Designing a minibinder against a cyclic nucleotide-binding domain

The surface covered by the binder is mostly helical, bordered by strands and by loops that include the target's C-terminal tail. The target is a cyclic nucleotide-binding domain-containing protein from Methylococcaceae, and the binder is a 68-residue helical miniprotein. All structures and effects described here come from a prediction model and may not reflect real binding.

Target sequence: MHIDLFKNTDSVETFPAGTAIFSEGEDSDGLMYVLLEGEVEVFVGGKPVNLIGPGEFLGEIGLIDRGPRSATAIATMDSKLAPINEKRFQFLVRQTPNFALAVMRSMAERLRLPRD

Starting binder: DRRRRLARELADELDRAVDDYAADGDPRRFLRQMARIRDRMWRLGGEDLSEEVRGSRAFRRLRALLRQ

The two are predicted to dock like this:
Amino acid sequence: MHIDLFKNTDSVETFPAGTAIFSEGEDSDGLMYVLLEGEVEVFVGGKPVNLIGPGEFLGEIGLIDRGPRSATAIATMDSKLAPINEKRFQFLVRQTPNFALAVMRSMAERLRLPRD
Amino acid sequence: DRRRRLARELADELDRAVDDYAADGDPRRFLRQMARIRDRMWRLGGEDLSEEVRGSRAFRRLRALLRQ
């Protein structure tokens, strides 16, 4: 999937190193994210469980279920992310037929643990 | 033991998710099912649980589904 689809949008958000994109237990506002630049680490119960690199997705549960976030996502370096709400997700699925498959592939890769 | 039982439960959930997506192609339901499996693996099992699920028939089926 081309992350270039997201680079020229007004919705790109910048997160300085060490800041949280979202925290475990927060009510979700229905957003998932694409990482455009930088690196994000994911924690569950305070324990690191994954690292997210450019072109990858995070926060998928927040889009799908509006309950509390199940993980904390922290930028490990200055990072730029594109938020995706449900309307934009539906639009991308219709306009970019392989978008849903790309998200599914990203999630399937997350069933592998970090090599460390 | 408990870890093997949990791995089998997650593999069964993955099998059902693949079956459901093959039946109607609903990406929202599939992503929801995948997210739940991933979160449980991250929360409860770490490396060992992930390795057992990745060795399952369900995971091979998932990989085949996504090759297209």

Each step makes one binder edit to the baseline, the best design so far. The first baseline is the starting binder, which the model cannot place reliably on the target.

1. Does R28->L improve binding to the target? Prediction: yes, an improvement. With arginine at this site in helix 2, the binder has no dependable placement. With leucine it settles, and L28 rests against the target's E86, F89 and Q90. A nonpolar side chain probably suits the ring of F89 better than a charged one does. The edit joins the baseline.

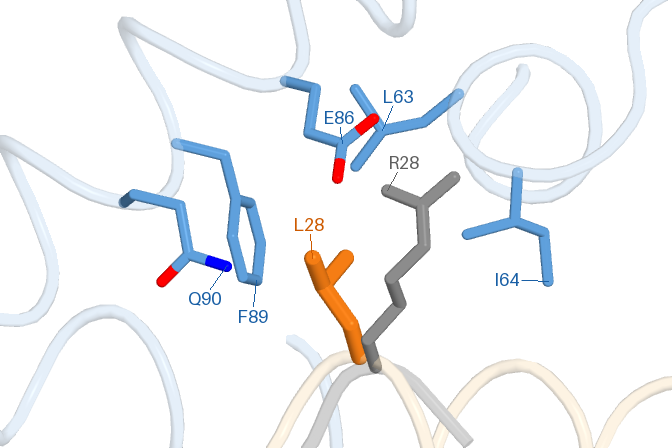
R28->L near the target's E86, F89 and Q90, with the old side chain gray, the new one orange and target residues blue. The close-ups each come from a single predicted structure, whose polar contacts are dashed; the text counts only contacts that most of the models share.

2. Can the L28->Y variant out-bind the baseline? Prediction: no, it falls short. Tyrosine keeps leucine's packing on the target's F89 and Q90 and forms a hydrogen bond to E86. Elsewhere, binder R38 pairs with target E60 but approaches the like-charged R110, and binder W42 leaves target P114. These contacts do not clearly explain the decline, and L28 stays.

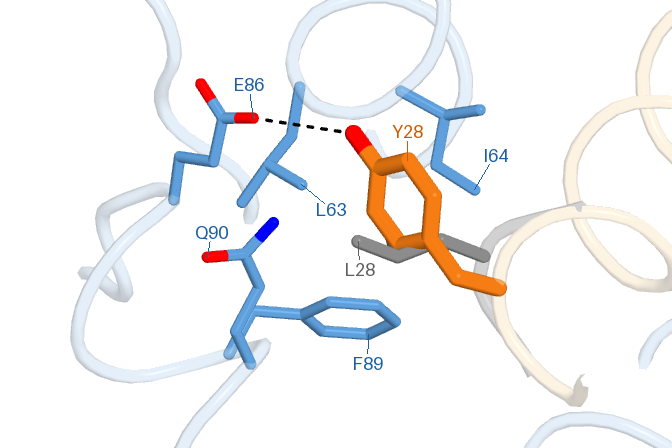
L28->Y with the target's E86, F89 and Q90.

3. Is the F59->R variant a stronger or weaker binder than the baseline? Prediction: weaker. F59, in helix 4, lies against the target's L111, and with arginine there the model no longer finds a reliable pose. The edit likely removes a useful hydrophobic contact while bringing positive charge toward the target's R112.

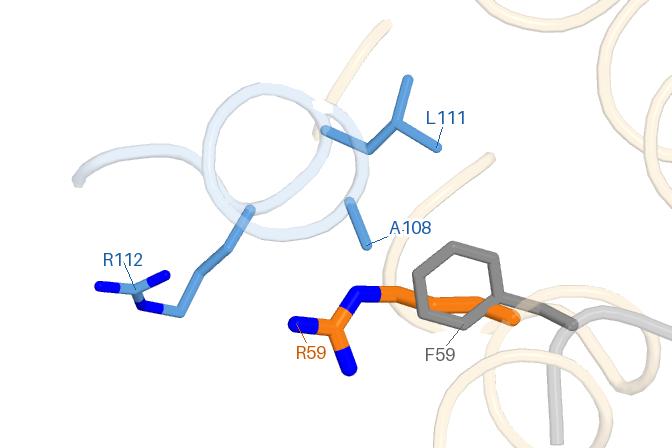
F59->R with the target's A108, L111 and R112.

4. Is F30->M good or bad for binding? Prediction: neither. Both side chains reach from helix 2 to the target's M104, so a flexible nonpolar chain seems able to stand in for the ring. Added contacts, including binder M34 on target A108, bring no net benefit, and F30 stays.

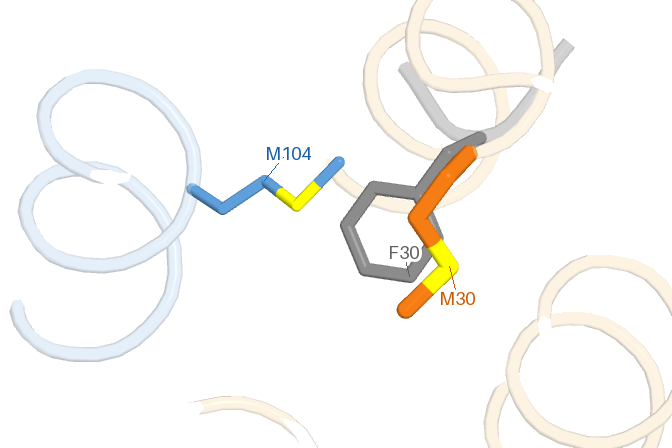
F30->M beside the target's M104.

5. Does Y21->W represent an improvement in binding? Prediction: no, a regression. From helix 1, tryptophan touches the target's M104 just as tyrosine does, while binder R38 and W42 shift as in step 2. The larger ring may fit less comfortably, but the contacts leave the cause open.

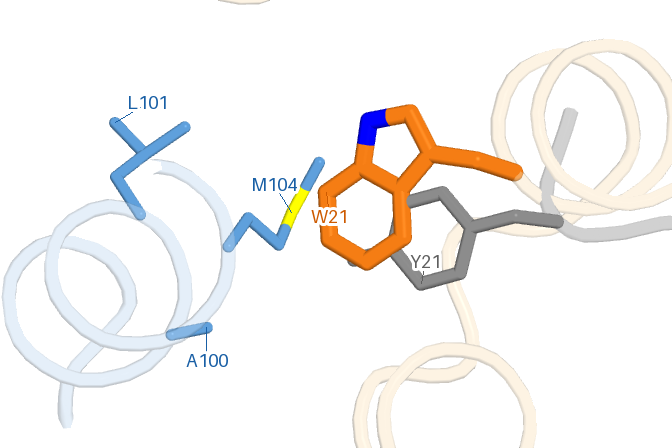
Y21->W with the target's A100, L101 and M104.

6. Can L31->G bind more tightly than the baseline? Prediction: no, it falls short. L31 extends from helix 2 into a hydrophobic patch formed by the target's F89, V103 and M107. With glycine, the binder's placement becomes uncertain. Glycine has no side chain to fill the patch and also tends to destabilize helices, so either effect could be responsible.

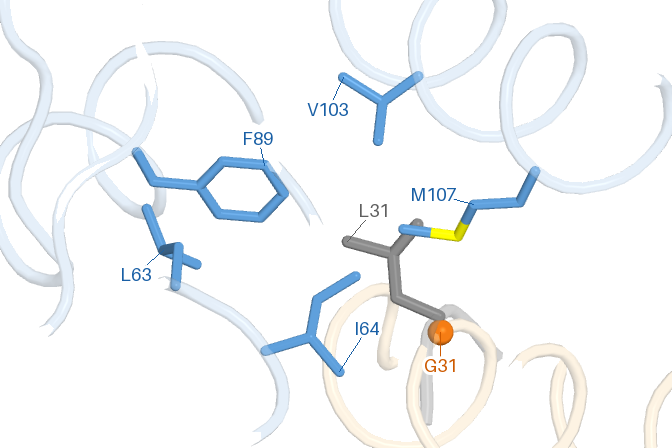
L31->G facing the target's F89, V103 and M107.

7. Does L28->W make a stronger or weaker binder? Prediction: neither, it is about on par with the baseline. Tryptophan retains leucine's contacts with the target's E86 and F89 but gives up Q90. Since this large ring is tolerated, bulk alone is unlikely to explain the result with tyrosine. L28 is retained.

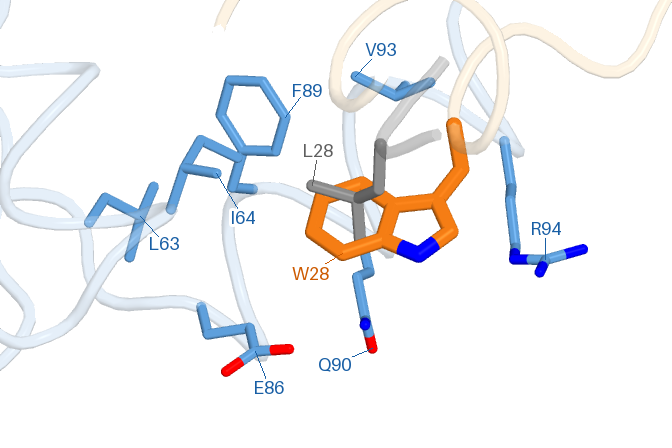
L28->W with the target's E86, F89, Q90 and V93.

8. Good or bad for binding: D39->R? Prediction: good, by a large margin. The aspartate in helix 2 only grazes the target's R115. Arginine lies along the target's I61 and D65, forms a salt bridge with D65 and donates a hydrogen bond to the backbone of P68. Its long chain and positive tip appear well matched to this partly nonpolar, partly acidic spot. Binder R38 and W42 also shift, but they do so in the weaker variants of steps 2 and 5 too, which points to R39 itself as the source of the gain. The edit is carried forward.

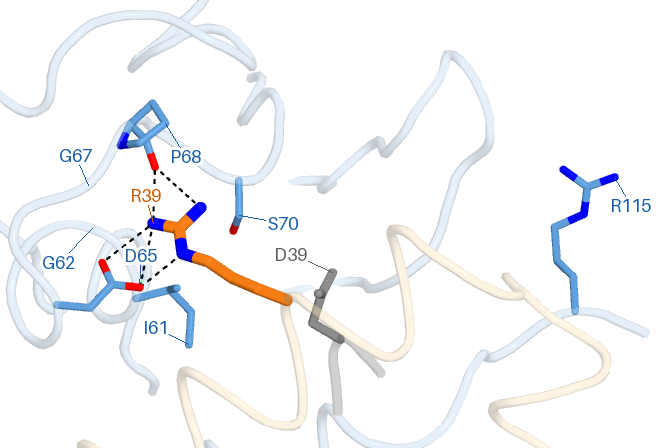
D39->R with the target's I61, D65, P68 and R115.

9. Is S50->F an improvement in binding? Prediction: no, binding is neither better nor worse. In helix 3, serine hydrogen-bonds to the backbone of the target's L111 and touches L113. Phenylalanine trades that bond for packing across L111, R112 and L113, while binder M41 loses its contact with L111. Gains and losses seem to cancel, and S50 stays.

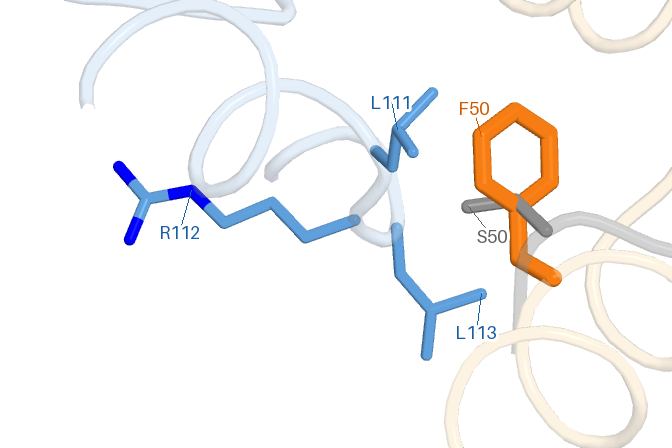
S50->F along the target's L111, R112 and L113.

10. Can the E51->D variant out-bind the baseline? Prediction: no, it ties. Neither side chain makes a lasting contact with the target from this helix 3 position. Shortening it while keeping its charge presumably changes little, and E51 remains.

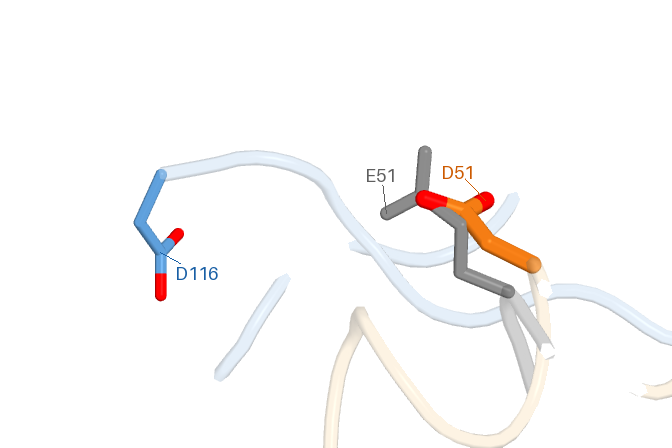
E51->D near the target's D116.

11. Is the E47->V variant stronger or weaker at binding? Prediction: neither, it is about level with the baseline. Glutamate, in helix 3, leans on the target's L113, which the shorter valine hardly reaches. That contact apparently contributes little, and the baseline keeps E47.

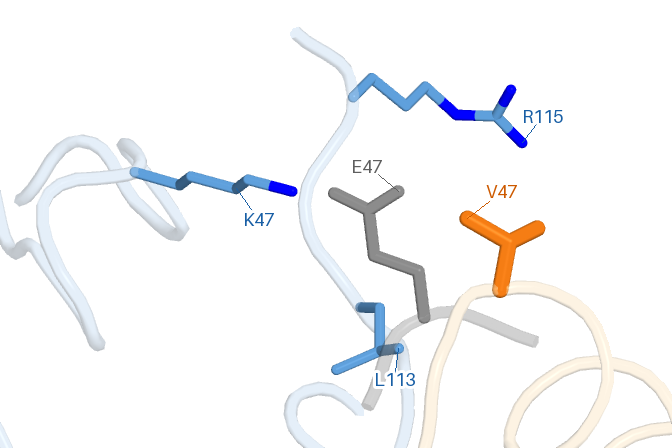
E47->V with the target's K47, L113 and R115.

12. Is S50->Y good or bad for binding? Prediction: neither. Like phenylalanine, tyrosine covers the target's L111, R112 and L113 at the cost of serine's hydrogen bond. Binder M41 again parts from target L111, and binder L31 from target M107. Neither ring offers a net advantage, so serine stays.

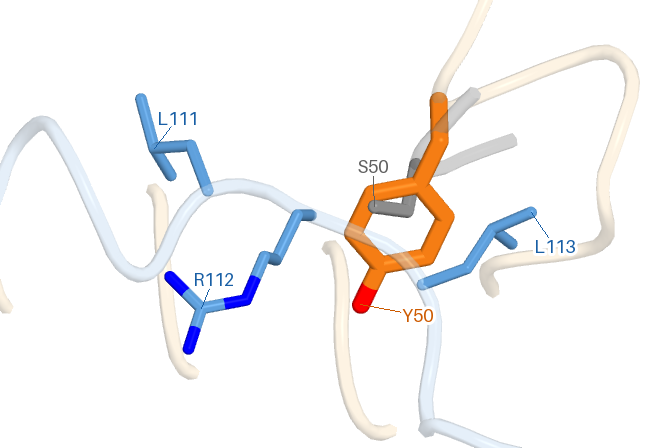
S50->Y along the target's L111, R112 and L113.

13. Does L31->A improve binding? Prediction: no, a regression. In the current baseline, L31 nestles among the target's I64, F89, V103, M104 and M107, whereas alanine only brushes I64 and M107. Binder A35 also loses touch with target I61. Alanine favors helices, so this result suggests that missing hydrophobic bulk, a defect shared with glycine, is enough to hurt.

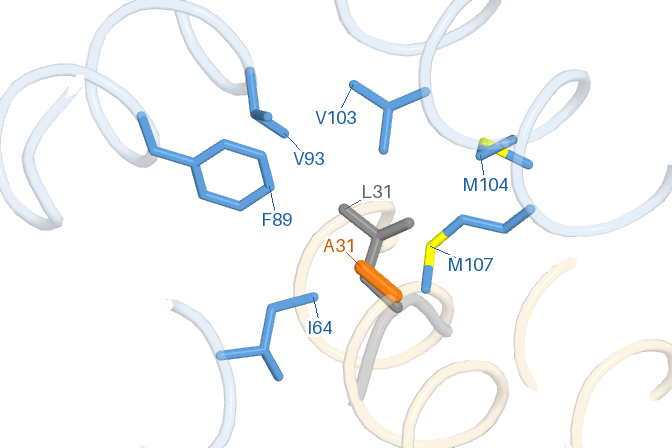
L31->A among the target's I64, F89, V103, M104 and M107.

14. Can the R39->E variant out-bind the baseline? Prediction: no, it falls far short. Glutamate holds no steady contact with the target, forfeiting arginine's salt bridge to D65, hydrogen bond to P68 and packing on I61. Neighboring binder R38 leaves I61 as well. Both acidic residues tried here fare much worse than arginine, consistent with target D65 preferring a positive partner.

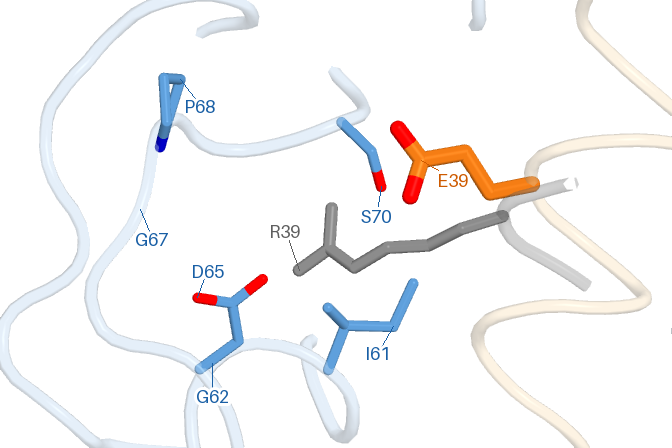
R39->E with the target's I61, D65 and P68.

15. Does Q68->R give a stronger or weaker binder? Prediction: neither, it is about on par. The binder's terminal glutamine skims the target's R105, and the arginine variant makes a hydrogen bond to it through the backbone. A bond at a probably mobile chain end may be worth little, and Q68 stays.

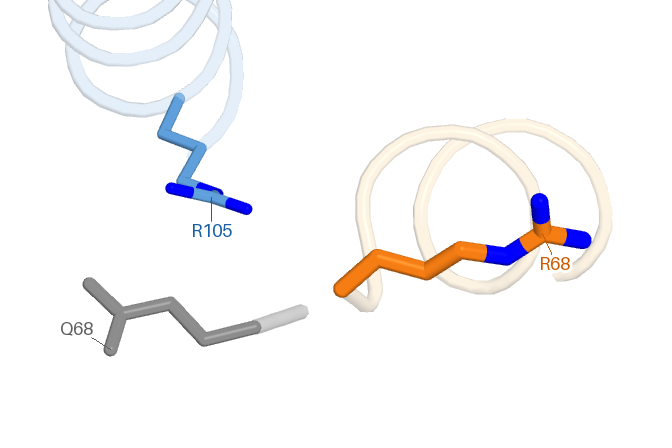
Q68->R beside the target's R105.

16. Good or bad for binding: R54->T? Prediction: good. The arginine in helix 3 lies against the target's R112, while threonine touches both L111 and R112. Binder D48 and E51 now form salt bridges with target R115, and binder F59 reaches R112. Removing a long, positive side chain plausibly lets the binder settle against this arginine-rich tail. The edit enters the baseline.

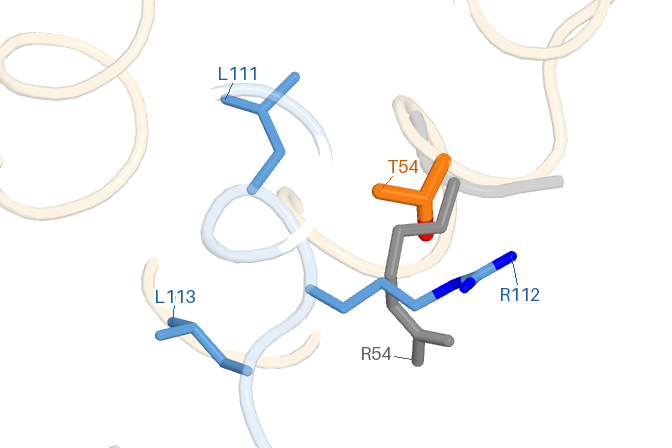
R54->T with the target's L111, R112 and L113.

17. Does L62->R represent an improvement in binding? Prediction: no, a large regression. Leucine, in helix 4, sits on the target's A108. Arginine keeps that contact and adds a salt bridge to E109, but it also comes close to the positive R112, and binder D48 loses its bridge to target R115. Repulsion and the cost of putting a charge in a nonpolar contact probably outweigh the new pairing.

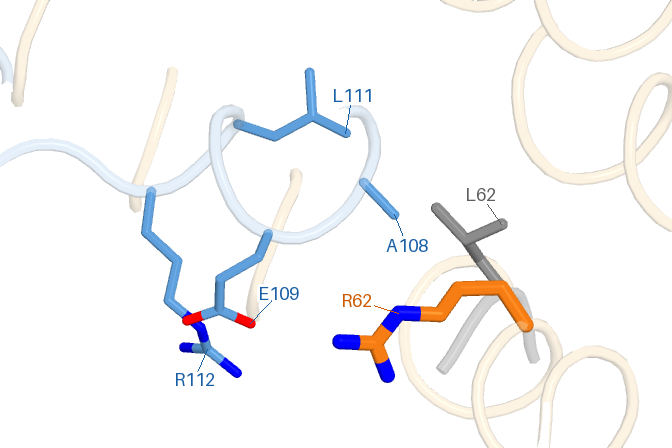
L62->R with the target's A108, E109 and R112.

18. Can R63->E bind more tightly than the baseline? Prediction: no, it falls short. In helix 4, the edit replaces a like-charge approach to the target's R112 with a salt bridge, which looks favorable locally. However, contacts disappear elsewhere: binder L28 with target R94, binder R39 with target I61, and the salt bridge from binder E47 to target K47. A small shift of the whole binder may cost more than the bridge earns, so R63 stays.

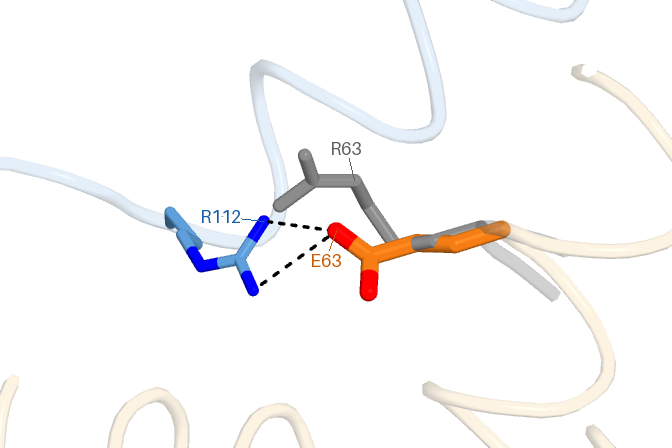
R63->E beside the target's R112.

The best design is the baseline set in step 16, carrying R28->L, D39->R and R54->T. It has a confidently modelled interface and is predicted to bind far better than the starting binder.

Final binder: DRRRRLARELADELDRAVDDYAADGDPLRFLRQMARIRRRMWRLGGEDLSEEVTGSRAFRRLRALLRQ

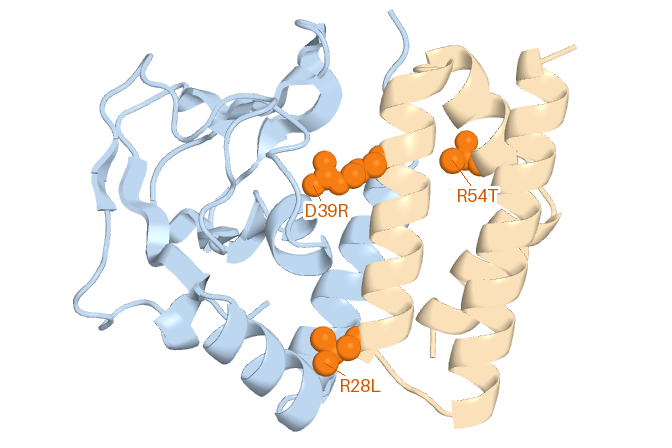
The whole final complex, with the target pale blue, the binder pale orange and the side chains that differ from the start shown as orange spheres.

The predictions favor a binder whose helix 2 supplies both a hydrophobic anchor and a positive charge. Binder position 31 needs a substantial nonpolar side chain, here leucine, for the patch around target I64, F89, V103 and M107. Position 39 favors arginine, which engages target I61, D65 and the P68 backbone. Position 28 does well with leucine, which ends up against target V93 and R94, and it tolerates tryptophan. Binder Y21 and F30 cover target M104, with methionine an acceptable alternative at 30.

Toward the target's C-terminus, the predictions favor hydrophobic F59 and L62 against target L111 and A108, and the small, neutral T54 beside target R112. Binder D48 and E51 pair with target R115 in the final model, although their contribution there is untested. Positions 47, 50, 51 and 68 tolerate the substitutions tried, without gain.

The modelled results argue against glycine or alanine at binder position 31, acidic residues at 39, arginine at 28, 54, 59 or 62, tyrosine at 28 and tryptophan at 21. They also caution against judging an edit by one new salt bridge, since those formed at 62 and 63 both come with weaker predicted binding.